Designing a minibinder for a HEPN domain-containing protein

A negatively charged glutamate sits in a loop at one end of an otherwise mostly helical site on the target, a HEPN domain-containing protein. A 63-residue minibinder lays two helices against this site. All structures and binding outcomes here come from a model, and none has been measured.

Target sequence: MKESEDAFAHGHLGNSVNRSYYAMFTAARALLALKEKDSSKHSGVIALFNQYIVKVGLLPREFSKFLRDAKRLRENSDYGDFVEITKEDAQVQLEDAKKFVEEAGKTLQKMIENPQ

Starting binder sequence: MSEERRRRIYQKHLGKILETLVQALNAESSRDGRRASERMDRILRALAEDLRRGQEEEEAAAQ

That glutamate is target E36. Each design below mutates the running best, which begins as the starting binder and changes only when predicted binding improves.

What does L25->W do in the binder's first helix? Predicted affinity falls sharply. The leucine rests against target A97, K98 and V101, whereas the tryptophan leaves V101 and reaches A23 and L94. Binder L18 also loses target G105, and binder A24 loses target A23, suggesting that the bulky ring unseats the helix.

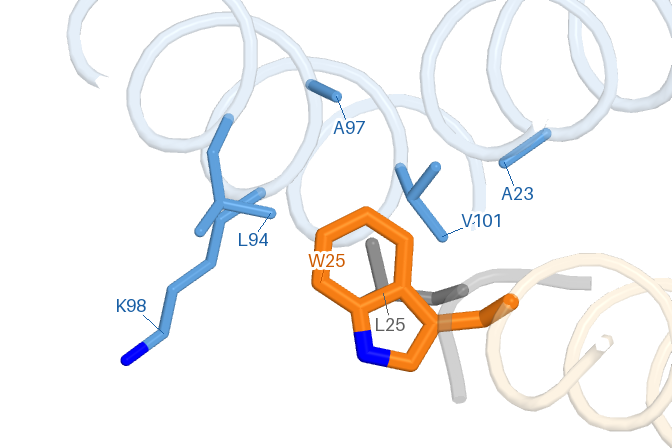
L25->W beside target A23, L94, A97, K98 and V101, with the old side chain gray, the new one orange and target residues blue. These views use one predicted model apiece and draw its polar contacts as dashes; only those that persist from model to model count as bonds in the text.

How does R6->Y fare, near the beginning of that helix? It is predicted to impair binding severely. The arginine forms a salt bridge with target E36, which the uncharged tyrosine only grazes. Binder Y10 also loses its hydrogen bond to the backbone of target L34, so the charge pair may steady this whole end of the interface.

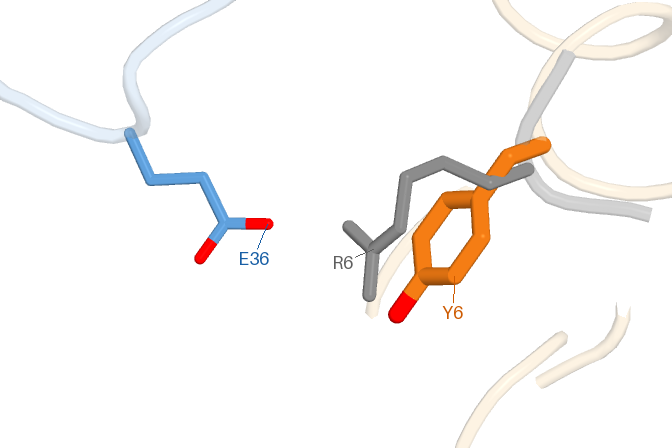
R6->Y beside target E36.

What follows from A24->Q/L25->Q, late in the first helix? Predicted affinity rises, and this becomes the running best. Binder Q24 keeps the alanine's contact with target A23 and extends to Y22. Binder Q25 stays against target K98 and V101 but leaves A97. Glutamine can pack with its stem while offering a polar tip to water, which may suit these positions, though this design cannot separate the mutations.

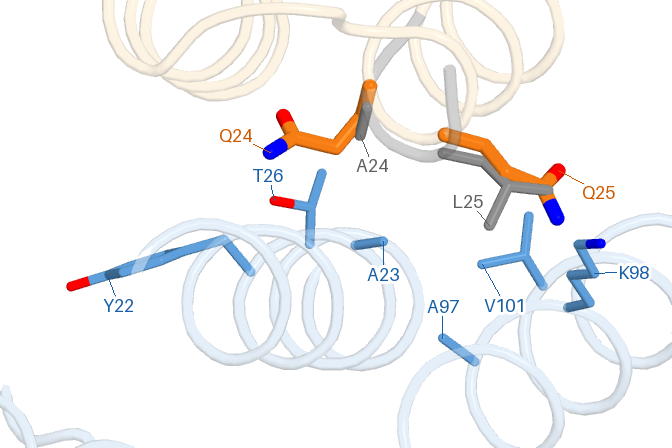
A24->Q/L25->Q with target Y22, A23, A97, K98 and V101.

What if Q24->A restores the alanine while binder Q25 stays? The design is less likely to bind, by the model. Alanine still meets target A23 but no longer reaches Y22. In this setting the longer side chain appears useful, and Q24 is kept.

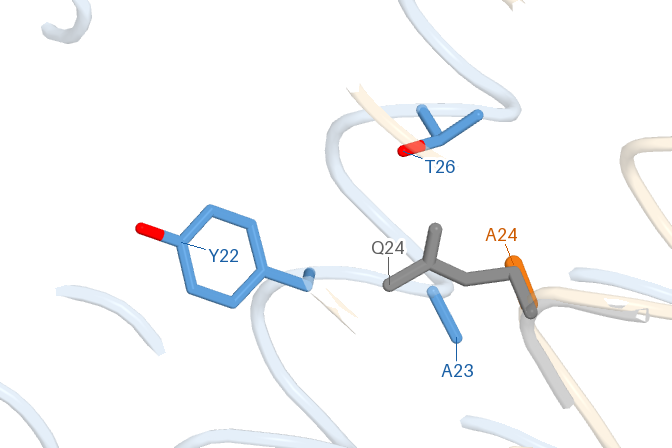
Q24->A near target Y22, A23 and T26.

And what about Q24->Y? Predicted affinity drops steeply. Like glutamine, the tyrosine lies against target Y22 and A23, and it adds packing and a hydrogen bond with T26. These local gains do not explain the result. Binder L18 loses target Q109, so fitting the ring may carry a cost elsewhere.

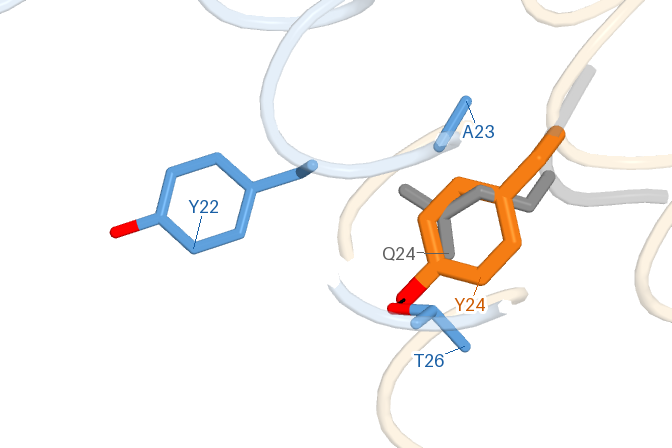
Q24->Y near target Y22, A23 and T26.

What happens with Y10->K/M40->F, one mutation in each helix? The pair is predicted to diminish binding greatly. Binder K10 keeps the tyrosine's contacts with target L34 and I112 and replaces a hydrogen bond to E36 with a salt bridge. Binder F40 sits on target T26 and A30 as methionine does, but binder L44 loses A30 and binder L18 loses target G105. This design alone cannot show which mutation is responsible.

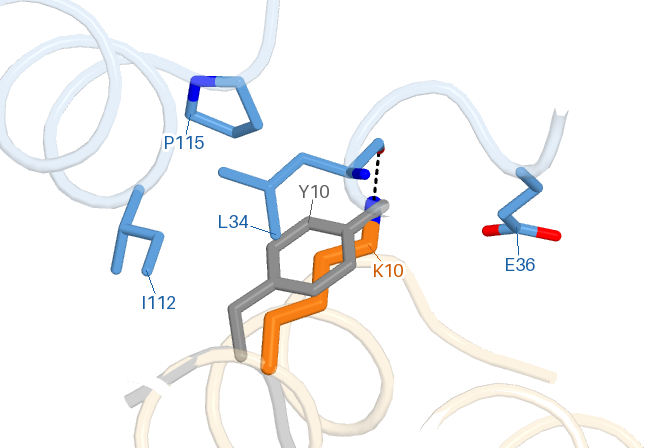
Y10->K among target L34, E36, I112 and P115.

How does the binder respond to E28->W/D41->W? By the model, it is far less likely to bind. Beforehand, E28 in the binder's loop just brushes target R19, and D41 in its second helix forms a salt bridge with target R29. The mutant cannot be placed reliably, so its contacts are unknown. Removing the charge pair and adding bulky rings are both plausible causes.

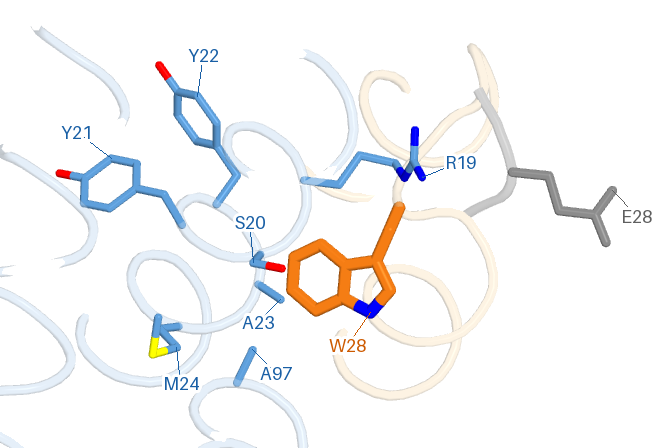
E28->W laid onto the earlier design's pose, near target R19, Y22, A23 and A97.

What does Y10->K do alone? It is predicted to improve binding and joins the running best. The lysine preserves the hydrogen bond to the backbone of target L34 and the packing against L34 and I112, while now lying along E36 and pairing with its charge. Binder L14 and L18 also gain target L108. A long carbon chain with a positive tip seems well matched to hydrophobic residues beside an acid. This also points to M40->F as the liability in the earlier pair, perhaps because a rigid ring fits less easily than flexible methionine.

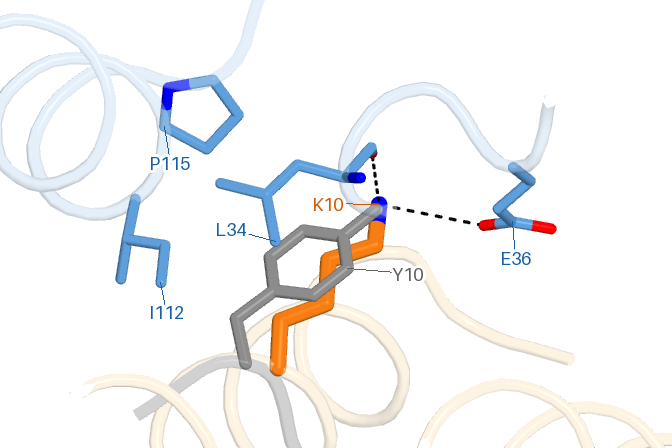
Y10->K with target L34, E36, I112 and P115.

Where does R6->K/Q24->T lead? Predicted affinity is about the same, so neither mutation is kept. Lysine maintains the salt bridge to target E36, consistent with charge mattering more than the exact side chain. Threonine retains target A23 but loses the contacts that Q24 now makes with target T26 and the backbone of M1, while binder L21 picks up T26.

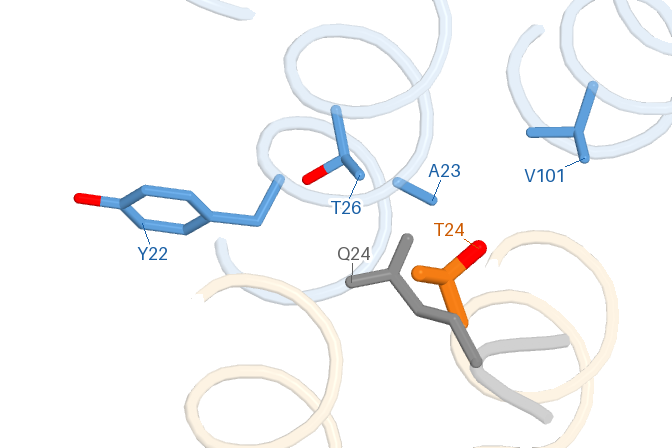
Q24->T near target Y22, A23, T26 and V101.

What is the effect of R6->D/R7->V? It is predicted to impair binding. Aspartate puts a negative charge beside target E36, and the salt bridges from binder positions 6 and 10 both disappear. Valine touches target P115 in place of the arginine's hydrogen bond to the I112 backbone. Repulsion is a likely contributor, although the valine's share is unknown.

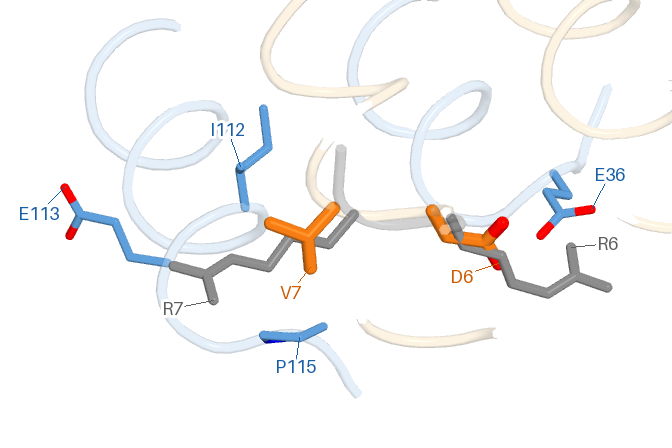
R6->D/R7->V with target E36, I112, E113 and P115.

How does L14->I fare in the middle of the first helix? Predicted binding hardly changes, and leucine stays. Isoleucine holds on to target L108 and I112 but not Q109. This hydrophobic patch seems to accept either shape.

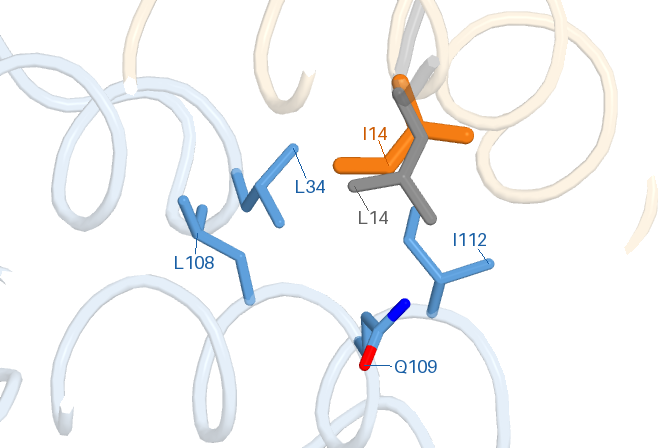
L14->I among target L34, L108, Q109 and I112.

What comes of Q24->A/G33->Q? The pair is predicted to boost binding and becomes the running best. Binder A24 only skims target A23, giving up the glutamine's contacts with T26 and M1, and nearby backbone hydrogen bonds to the target's N-terminus vanish. In the second helix, Q33 settles against target R19 and Y22, where glycine merely brushed target E3. Since Q24->A alone lowered predicted affinity earlier, Q33 may supply the gain, but the background has changed and G33->Q is not tested alone.

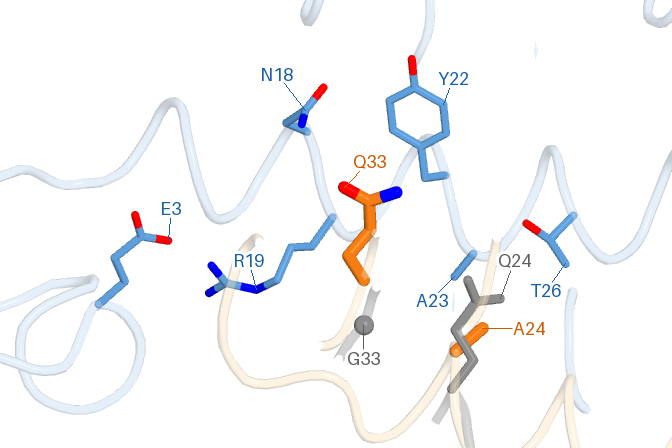
Q24->A/G33->Q with target E3, R19, Y22, A23 and T26.

How does E28->D/Q33->Y compare? Predicted affinity falls. The shorter aspartate loses the binder loop's faint contact with target R19. Tyrosine keeps target Y22 and adds hydrogen bonds to its backbone and to T26, but it too leaves R19. Losing R19 may outweigh the new bonds, though neither mutation is isolated.

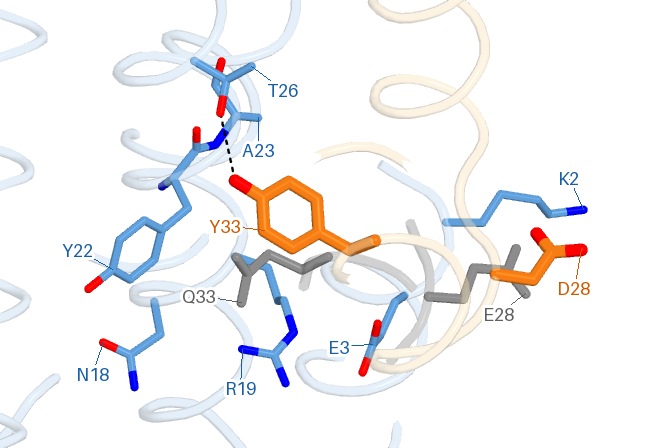
E28->D/Q33->Y with target E3, R19, Y22 and T26.

What does E28->P do in the binder's loop? The design is about as likely to bind, by the model, and E28 remains. Proline rests on target E3 instead of grazing R19. The tolerance suggests that the glutamate's charge contributes little here.

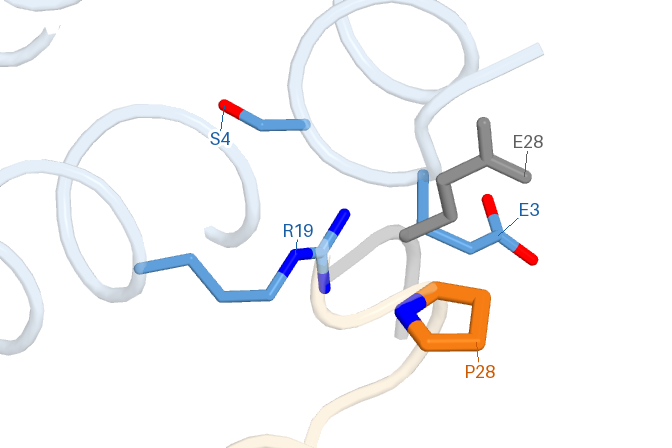
E28->P near target E3, S4 and R19.

What happens with L21->F/L51->I? Predicted affinity falls a long way. In the first helix, L21 lies on target T26 and A27, while phenylalanine leaves T26 and extends to V101, A104, G105 and L108. In the second, I51 touches target E36 as leucine does. Binder R7, K10 and Q11 all lose their packing against target I112, so the ring may lever the first helix away, although isoleucine could also contribute.

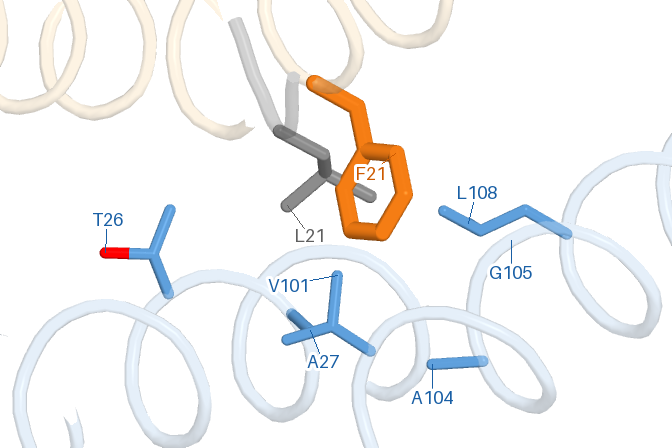
L21->F among target T26, A27, V101, A104, G105 and L108.

What about L14->G/A27->L? This is predicted to diminish binding strongly. Glycine gives up the leucine's packing on target L108, Q109 and I112, leaving only a glancing touch of I112. In the binder's loop, L27 makes a backbone hydrogen bond with target E3, where alanine scarcely met R19. An unfilled hydrophobic patch and glycine's poor helix formation are plausible reasons, but the mutations are not separated.

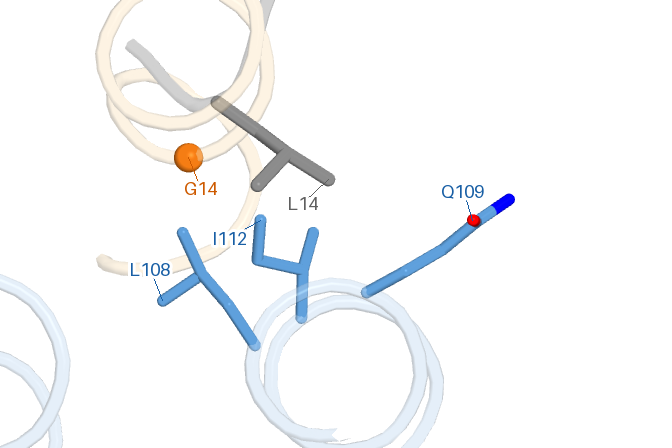
L14->G beside target L108, Q109 and I112.

How does L14->I behave now that the binder carries A24 and Q33? Predicted affinity is again essentially unchanged, and the running best stands. Isoleucine keeps target L108 and I112 and loses Q109, while binder K10 slips off I112. A side chain of similar size and hydrophobicity appears sufficient.

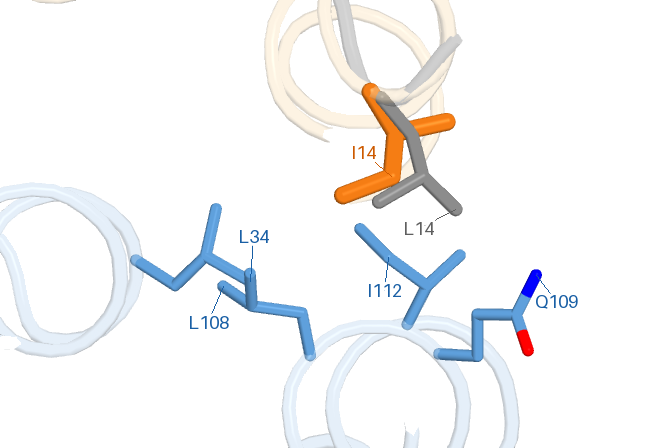
L14->I with target L34, L108, Q109 and I112.

The best design overall carries Y10->K/L25->Q/G33->Q, with position 24 back at alanine. By the model, it is far more likely to bind than the starting binder, and its interface is predicted with confidence.

Final binder sequence: MSEERRRRIKQKHLGKILETLVQAQNAESSRDQRRASERMDRILRALAEDLRRGQEEEEAAAQ

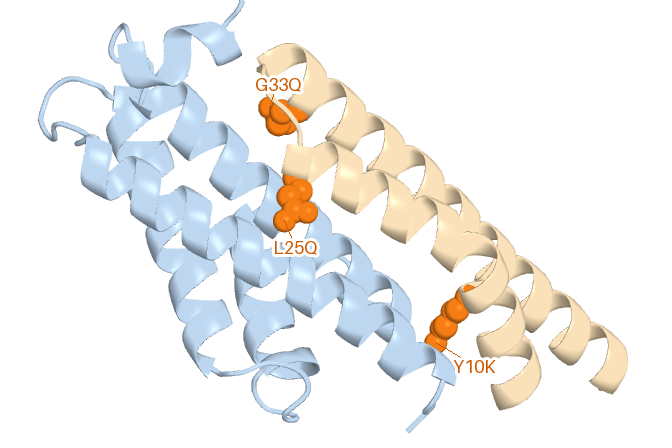
The whole final complex, with the target pale blue, the binder pale orange and the side chains from Y10->K/L25->Q/G33->Q as orange spheres.

The predictions favor positive side chains at binder positions 6 and 10, both paired with target E36. Along the first helix they favor moderately sized hydrophobic residues: leucine or isoleucine at 14 against target L108 and I112, and leucine at 21 against target T26 and A27. The best design also keeps binder L18 by target G105 and L108, and places glutamines at 25, against target V101, and at 33, against target R19 and Y22. Whether alanine or glutamine suits position 24 appears to depend on the surrounding sequence. In the second helix, M40, L44 and L47 cover target T26, A30 and A33, while binder D41 pairs with target R29.

The predictions disfavor losing the positive charge at binder position 6 and placing large aromatic rings at 24 or 25. Paired mutations also caution against glycine at 14 and aromatic residues at 21, 28, 33, 40 or 41. As modelled, this target rewards matched charges and flexible, modestly sized side chains more than the extra contacts that bulk can bring.